Antibody variants against bacterial ribosomal protein bS16

How can an antibody fit a surface where charged and oily side chains lie side by side? On bacterial small ribosomal subunit protein bS16, this site spans strands, helices and loops that mix acids and arginines with leucines and aromatic rings. A binder has to cover nonpolar surface without leaving a buried charge unpaired. All structures and outcomes here are computed: a prediction ranks each variant, and nothing is measured in an assay.

Target sequence: MVKLRMTKTGRNRHMTFRLVAADSRSPRDGRHIELLGHYDPHQKDNARKFSFDRERVEYWLGKGAQPSILVWSLLRKHGINKKTAGETRKKLSGKPA

Starting antibody Fv: VH: QVQLQESGPGLVKPSETLSLTCTVSGFPVSGGHWHWVRQAPGKGLEWLGVIGVSGNTDYNTPFTSRLTISVDTSKNQFSLKLSSVTAADTAVYYCARDNFMYFDHWGQGTLVTVSS VL: EIVLTQSPDFQSVTPKEKVTITCRASQSLYDVLHWYQQKPDQSPKLLIKHASTLESGIPSRFSGSGSGTDFTLTINSLEAEDAATYYCQQYMMESVTFGQGTKLEIK

Folding the sequences together gives this model.
Amino acid sequence: MVKLRMTKTGRNRHMTFRLVAADSRSPRDGRHIELLGHYDPHQKDNARKFSFDRERVEYWLGKGAQPSILVWSLLRKHGINKKTAGETRKKLSGKPA
Amino acid sequence: QVQLQESGPGLVKPSETLSLTCTVSGFPVSGGHWHWVRQAPGKGLEWLGVIGVSGNTDYNTPFTSRLTISVDTSKNQFSLKLSSVTAADTAVYYCARDNFMYFDHWGQGTLVTVSS
Amino acid sequence: EIVLTQSPDFQSVTPKEKVTITCRASQSLYDVLHWYQQKPDQSPKLLIKHASTLESGIPSRFSGSGSGTDFTLTINSLEAEDAATYYCQQYMMESVTFGQGTKLEIK
Repeated sequence: MVKLRMTKTGRNRHMTFRLVAADSRSPRDGRHIELLGHYDPHQKDNARKFSFDRERVEYWLGKGAQPSILVWSLLRKHGINKKTAGETRKKLSGKPA
Repeated sequence: QVQLQESGPGLVKPSETLSLTCTVSGFPVSGGHWHWVRQAPGKGLEWLGVIGVSGNTDYNTPFTSRLTISVDTSKNQFSLKLSSVTAADTAVYYCARDNFMYFDHWGQGTLVTVSS
Repeated sequence: EIVLTQSPDFQSVTPKEKVTITCRASQSLYDVLHWYQQKPDQSPKLLIKHASTLESGIPSRFSGSGSGTDFTLTINSLEAEDAATYYCQQYMMESVTFGQGTKLEIK
């Protein structure tokens, strides 16, 4: 099972996070399959707060990866559909050109 | 368009500190993740480390005691310092930007020779 | 640490020939493996991302395949300008590794 989750980076006065794809069956190794994005919750500039590779996020979601509650909240705000790429295509086909 | 340009001395004496700067244009250095990669003559590519938007760094294990990567946002630059160099540190040094797991932009590289 | 082992280290090739280069990872990478071309005295250039996705501007004679631990770069009809060293690369959050390189020379 692949999960999409945040991992903490930094220790001092400024905590930031990385959005990652990780294998849930490897509980000991904190090891990630792919780095998908960066998240700084304290950043006041929204354009710099959360960035991610949309194509790779949609790829993993299409493979059945399960986003954490926080990850899903952020992805949804940025136009990501939780369903597969095929389900996302159906939604987009209803938009004006 | 993003462009990266390495600069610094081409000759460094053994035991001294190698110091290089990468000037970034077309993208704010504060918004990216920036790497140093080197290549000894006739050898393969060797990753040195990365600095991210918060100033957090990760260094390749052999270099953790000698390597410092830092950012100067006012000049839109990031820098490499490698202390206690030997002839084994002679290489072409590249700066690069990652795009979530791969390097889509590279500097042209700069040769640094460690010699008396 | 993830070790990437390329094969062969060196190959002398003839134009128009099909060339295959392999990269074997010490752990599964899924499809998260990338290929670079480095011509003499030049910076590396991204060819293929995520095992099989061709980077924009790269000729279609290049292709990539594989997943897990075994990956392949193929040049379908070699051209003289393809004489270069080829590297596979992976990036986990803690470290980046490259394969040792495969050098192609024209006979």

Antibody residues carry the prefix VH or VL, and unprefixed residues belong to the target. Numbering is sequential along each chain. Each variant is made from and compared with the template, the best design so far.

1. What happens with VH M101S and VL V32S? The methionine, in CDR-H3, lies against target strand residues E34 and L35, and the valine, in CDR-L1, also touches E34. Prediction: The variant ranks worse. The model cannot place it with confidence, so its contacts are unknown. Two small polar side chains may cover this strand less well, though neither mutation can be blamed separately.

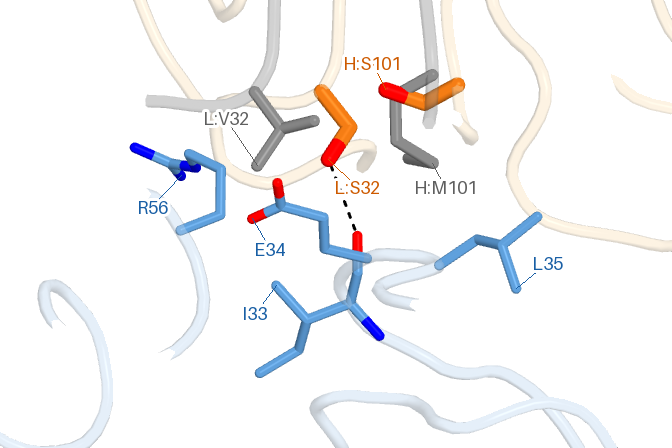
VH M101S and VL V32S near I33, E34, L35 and R56, with old side chains gray, new ones orange and target residues blue. The close-ups each come from a single predicted structure, whose polar contacts are dashed; some don't hold up in repeat predictions, and the text doesn't count them.

2. How does VL D31I fare with VL V32A? In CDR-L1, the aspartate forms a salt bridge with R56, touches Y59 and sits near the like charge of E34, which the valine contacts. Prediction: By the model, this variant is far less likely to bind, and its position is uncertain. Losing the salt bridge and trimming the valine may cost more than relieving the repulsion gains.

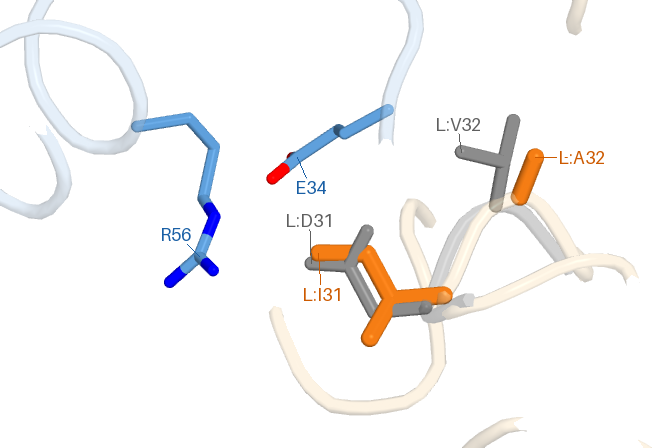
VL D31I and VL V32A with E34 and R56, the old binder overlaid on the new pose.

3. What does VH H33Y do alone? This CDR-H1 histidine rests against target H38 and hydrogen-bonds to it. Prediction: It ranks worse, with no dependable pose. Tyrosine also offers a ring and a hydrogen-bonding group, but its greater length may fit poorly among this template's side chains.

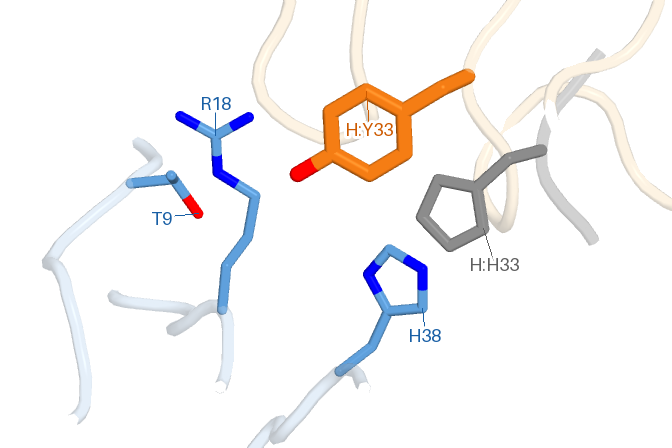
VH H33Y beside T9, R18 and H38.

4. What about VH F100M with VL Y30V? The CDR-H3 phenylalanine nestles against L36, G37, H38, F52 and D53. The CDR-L1 tyrosine touches V2, I33 and W60 and hydrogen-bonds to D23. Prediction: The pair ranks far worse and yields no reliable complex. Flexible methionine and short valine probably cannot replace two broad rings, and valine has no hydroxyl for D23.

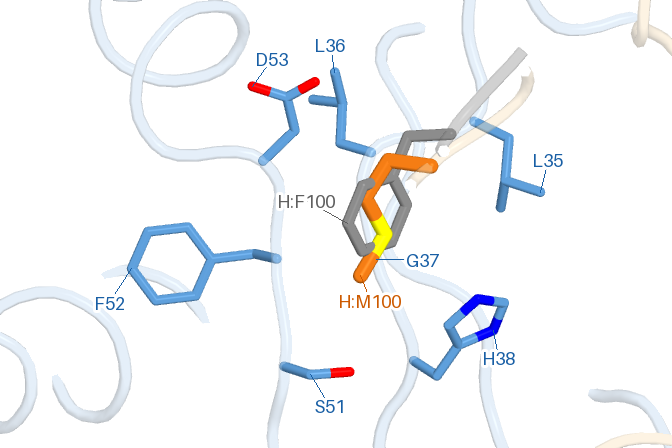
VH F100M among L35, L36, G37, H38, S51, F52 and D53.

5. What is the effect of VH S30T? This CDR-H1 serine only grazes R48, in a target helix. Prediction: The ranking is about the same, and the template keeps serine. Threonine brushes R48 just as lightly, suggesting that its extra methyl group finds little to do.

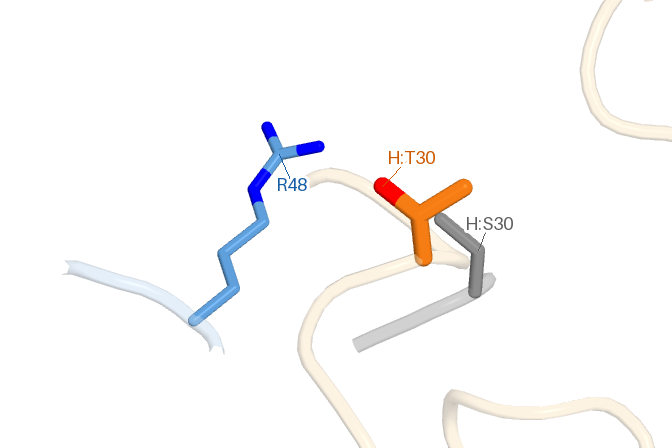
VH S30T next to R48.

6. What follows from VH N56P and VL D31S? The CDR-H2 asparagine hydrogen-bonds to T9, while the aspartate pairs with R56 and touches Y59. Prediction: Binding is less likely, by the model, and the new contacts cannot be read reliably. Proline lacks the side-chain amide and serine lacks the charge, so either loss could contribute.

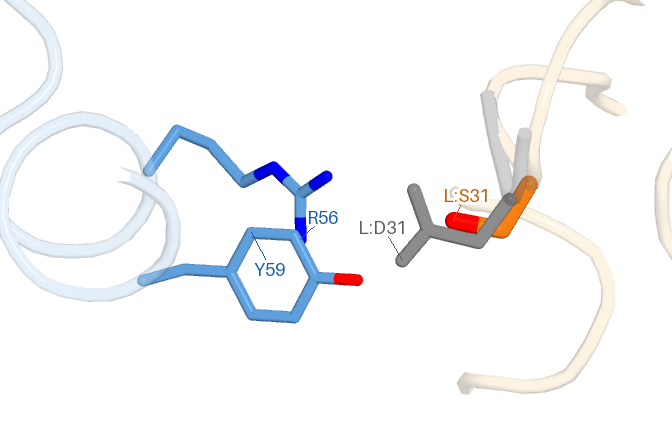
VL D31S with R56 and Y59.

7. How do VL Y30N and VL H50Y fare together? The tyrosine contacts V2, D23, I33 and W60. The histidine, in CDR-L2, hydrogen-bonds to E34 and R56 and leans on R56. Prediction: This variant ranks far worse, without a trustworthy pose. Asparagine offers less packing surface, and the incoming tyrosine may be unable to link two opposite charges as histidine does.

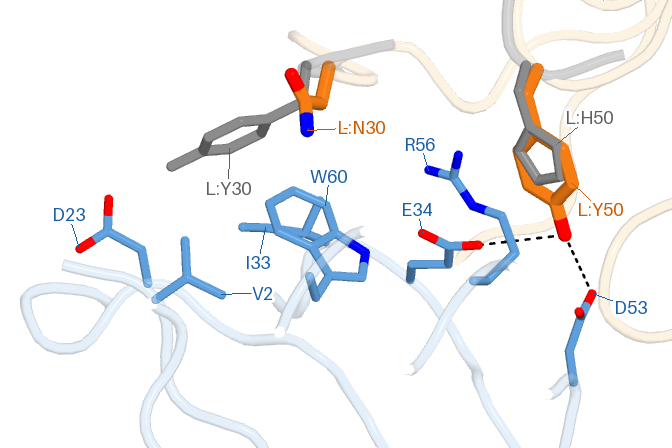
VL Y30N and VL H50Y with V2, D23, I33, E34, D53, R56 and W60.

8. What if VL H50Y comes with VL D31F? Both original residues engage R56, the histidine by a hydrogen bond and the aspartate by a salt bridge, and both lie near E34. Prediction: The model finds binding far less likely and settles on no firm placement. Two bulky rings plausibly disrupt this compact polar network.

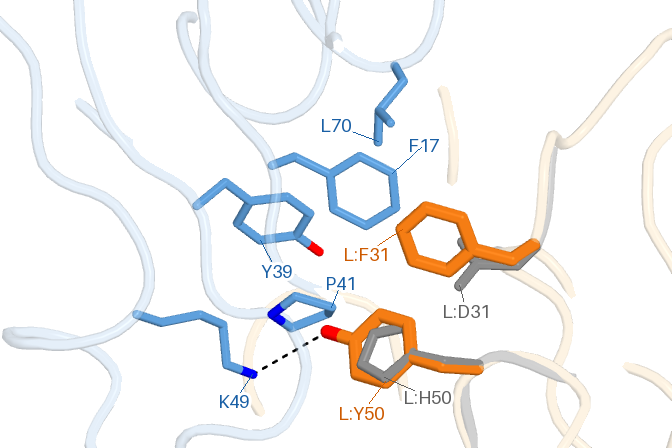
VL D31F and VL H50Y with F17, Y39, P41, K49 and L70, the old binder overlaid on the new pose.

9. What does VL M92P do? This CDR-L3 methionine lies against target strand residue I33. Prediction: The variant ranks better and becomes the template. Proline makes no consistent contact with the target, so direct contacts do not explain the gain. Its restricted backbone may favor a useful loop shape.

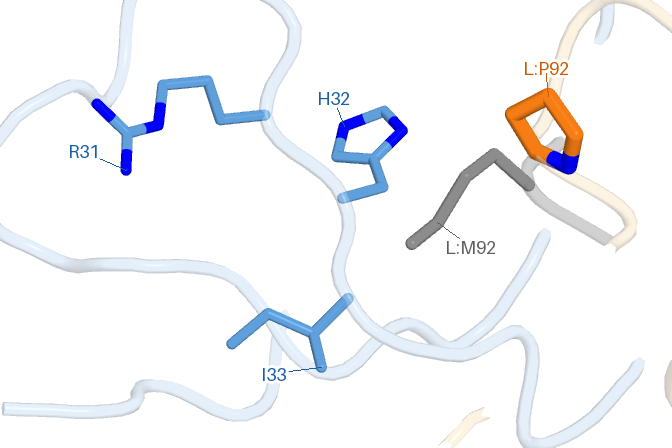
VL M92P near R31, H32 and I33.

10. What comes of VH G55A with VL D31P? The CDR-H2 glycine has no lasting target contact, while the aspartate still pairs with R56 near E34. Prediction: The result ranks far worse, and its pose is unresolved. Proline removes the charge that meets R56 and may distort CDR-L1, although alanine could also strain a turn that needs glycine.

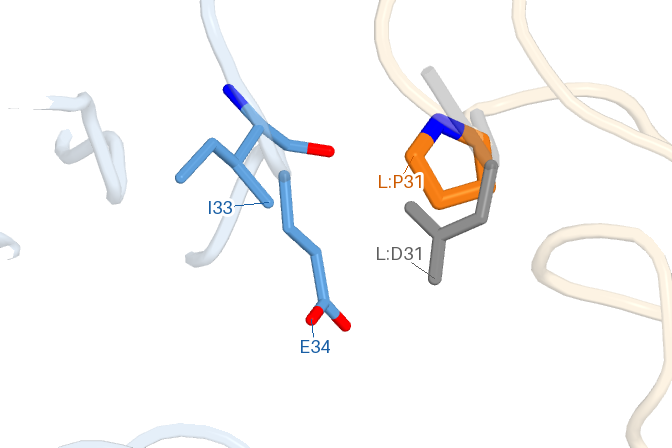
VL D31P with I33 and E34, the old binder overlaid on the new pose.

11. How about VH D58E with VL Y30N? In this template the CDR-H2 aspartate scarcely reaches R18, and the tyrosine hydrogen-bonds to D23 while covering I33 and W60. Prediction: Together they rank worse. The longer glutamate forms a salt bridge with R18, VH F100 adds contact with S51, and a backbone hydrogen bond links VL P92 to H32. Asparagine still touches I33 and W60 but loses the bond to D23. Losing that bond and the ring seems to outweigh the additions.

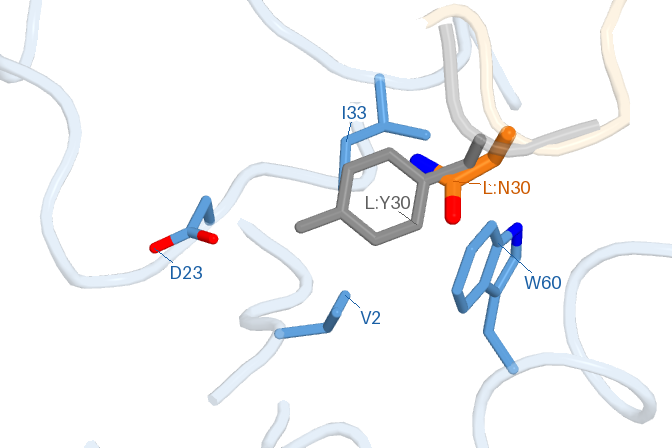
VL Y30N among V2, D23, I33 and W60.

12. What do VH M101S and VL V32S do now that VL P92 is present? As before, the methionine covers E34 and L35, and the valine meets E34. Prediction: The pair again ranks worse. Both serines only skim the stretch from I33 to L35. Elsewhere, VH S54 hydrogen-bonds to D40, VH F100 reaches S51, and VL S28 gains a backbone hydrogen bond with R31. These apparently do not make up for the thinner packing.

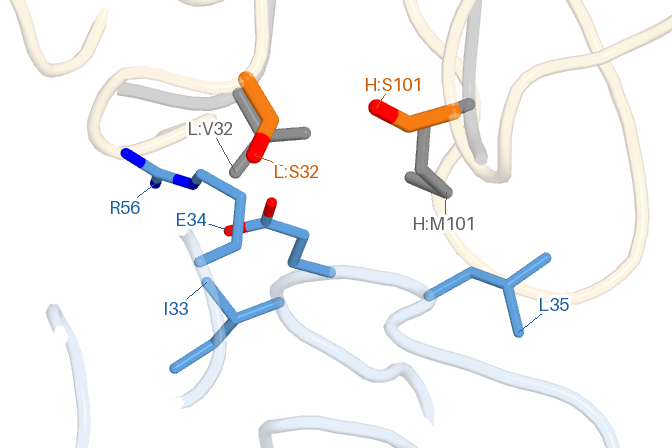
VH M101S and VL V32S beside I33, E34, L35 and R56.

13. What happens with VH H33Q and VH M101Y? The histidine contacts and hydrogen-bonds to H38, and the methionine rests on E34 and L35. Prediction: This variant is less likely to bind, by the model, and has no reliable pose. Glutamine gives up the ring against H38, while tyrosine may crowd the strand, but the two effects cannot be separated.

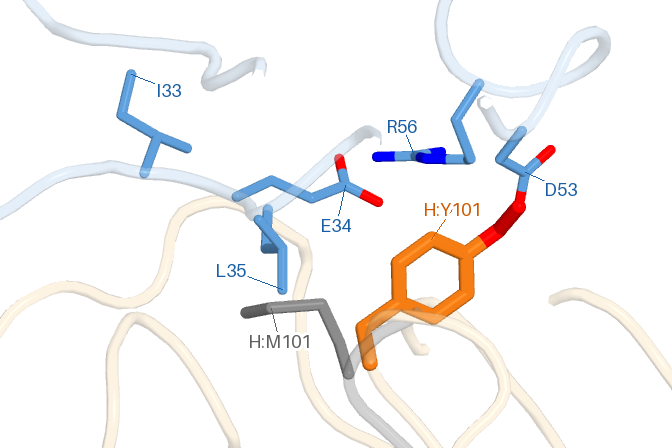
VH M101Y with I33, E34, L35, D53 and R56.

14. What happens with VH H33Y and VH M101S? The same contacts are at stake: histidine with H38, and methionine with E34 and L35. Prediction: The combination ranks better, and both mutations enter the template. Tyrosine keeps the packing and hydrogen bond with H38, serine makes only glancing contact with E34 and L35, and VH S54 now touches H14. The contacts do not fully explain why this differs from variant 3. The smaller VH residue 101, or VL P92, may help accommodate tyrosine. Unlike variants 1 and 12, this one also retains VL V32, which may make the serine tolerable.

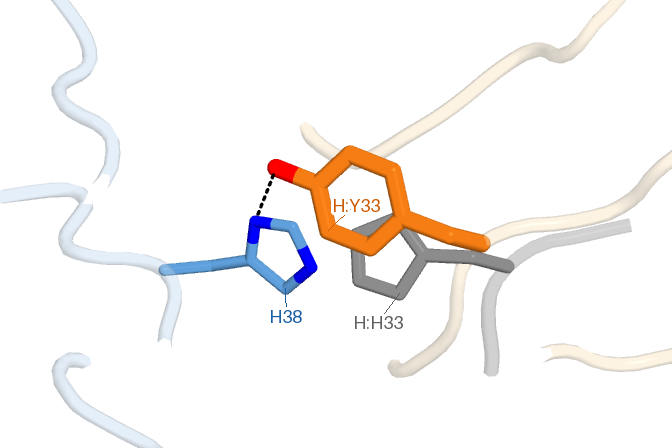
VH H33Y next to H38.

15. What is the effect of VH V53L and VH S54R? In CDR-H2, the valine lightly brushes D40 and the serine touches H14, both in target loops. Prediction: By the model, this variant is more likely to bind, and it becomes the template. Leucine settles against T16 and H38. Arginine touches T16, forms a salt bridge with D40 and hydrogen-bonds to the backbone of H42. VH N56 gains a hydrogen bond to T16 and VL V32 reaches I33, while VL I2 loses contact with R31. Longer reach and complementary charge probably help, although neither mutation is tested alone.

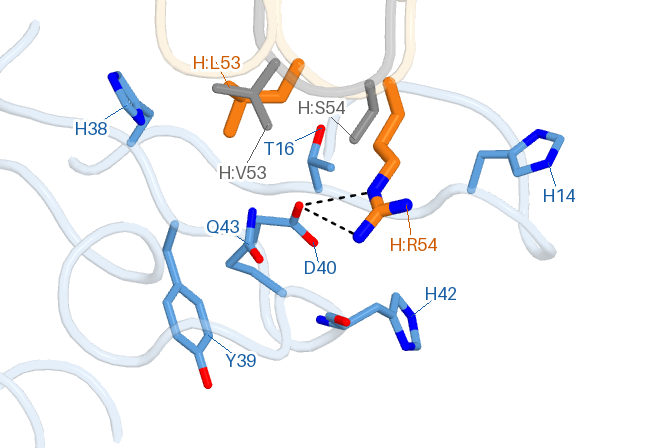
VH V53L and VH S54R with H14, T16, H38, Y39, D40, H42 and Q43.

16. How does VH Y33S fare with VL Y30A? The VH tyrosine now lies against R18 and H38, and the VL tyrosine covers I33 and W60 while bonding to D23. Prediction: The variant ranks far worse, so the template stands. Serine hydrogen-bonds to H38 without the ring's packing, and alanine hardly reaches I33. Hydrogen bonds from VH S30 to R48 and from VL H50 to R56 disappear. VH R54 adds packing with D40 and H42, and VL M93 gains a backbone hydrogen bond with R18, but these seem poor compensation for two aromatic rings.

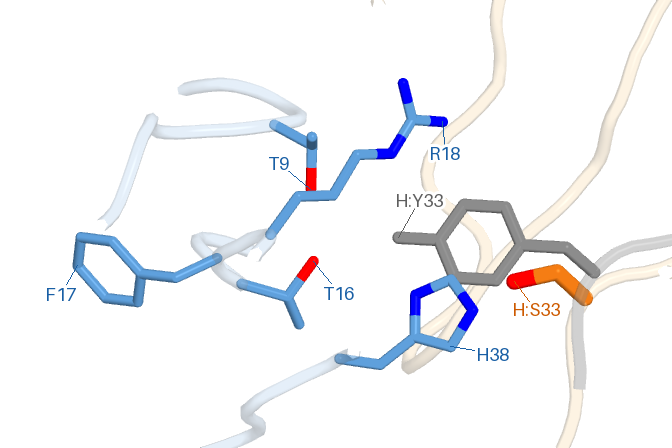
VH Y33S among T9, T16, F17, R18 and H38.

The best design overall is variant 15, which carries VH H33Y, VH V53L, VH S54R, VH M101S and VL M92P. It ranks far better than the start, and its interface is predicted with confidence.

Its sequence: VH: QVQLQESGPGLVKPSETLSLTCTVSGFPVSGGYWHWVRQAPGKGLEWLGVIGLRGNTDYNTPFTSRLTISVDTSKNQFSLKLSSVTAADTAVYYCARDNFSYFDHWGQGTLVTVSS VL: EIVLTQSPDFQSVTPKEKVTITCRASQSLYDVLHWYQQKPDQSPKLLIKHASTLESGIPSRFSGSGSGTDFTLTINSLEAEDAATYYCQQYPMESVTFGQGTKLEIK

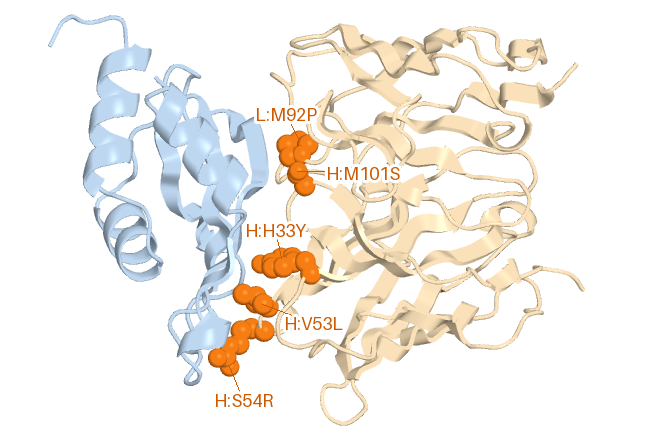
The final complex, with the target pale blue, the binder pale orange and side chains that differ from the start as orange spheres.

What does this target want from a binder? The predictions favor aromatic rings at three positions: VH F100 against L35 through H38 and S51 through D53, VH Y33 against R18 and H38, and VL Y30 against I33 and W60, with a hydroxyl for D23. Aliphatic side chains fill in beside them, VH L53 at T16 and H38, and VL V32 at I33 and E34.

They also favor partners for the target's charges. VL D31 pairs with R56, VL H50 links E34 and R56, and VH R54 meets D40. In the final model, VH D98 and VL Y91 engage R18, though neither is varied, while VH S30 and VH N56 hydrogen-bond to R48 and T16, respectively. Proline is favored at VL 92 despite its lack of steady contact.

The predictions discourage removing the three rings, shrinking VL V32, dropping the charge at VL 31 or placing tyrosine at VL 50. Those warnings all come from paired mutations, so each position's share is uncertain. Context matters too: VH Y33 ranks worse alone on the starting design, yet better alongside VH S101 in a template with VL P92.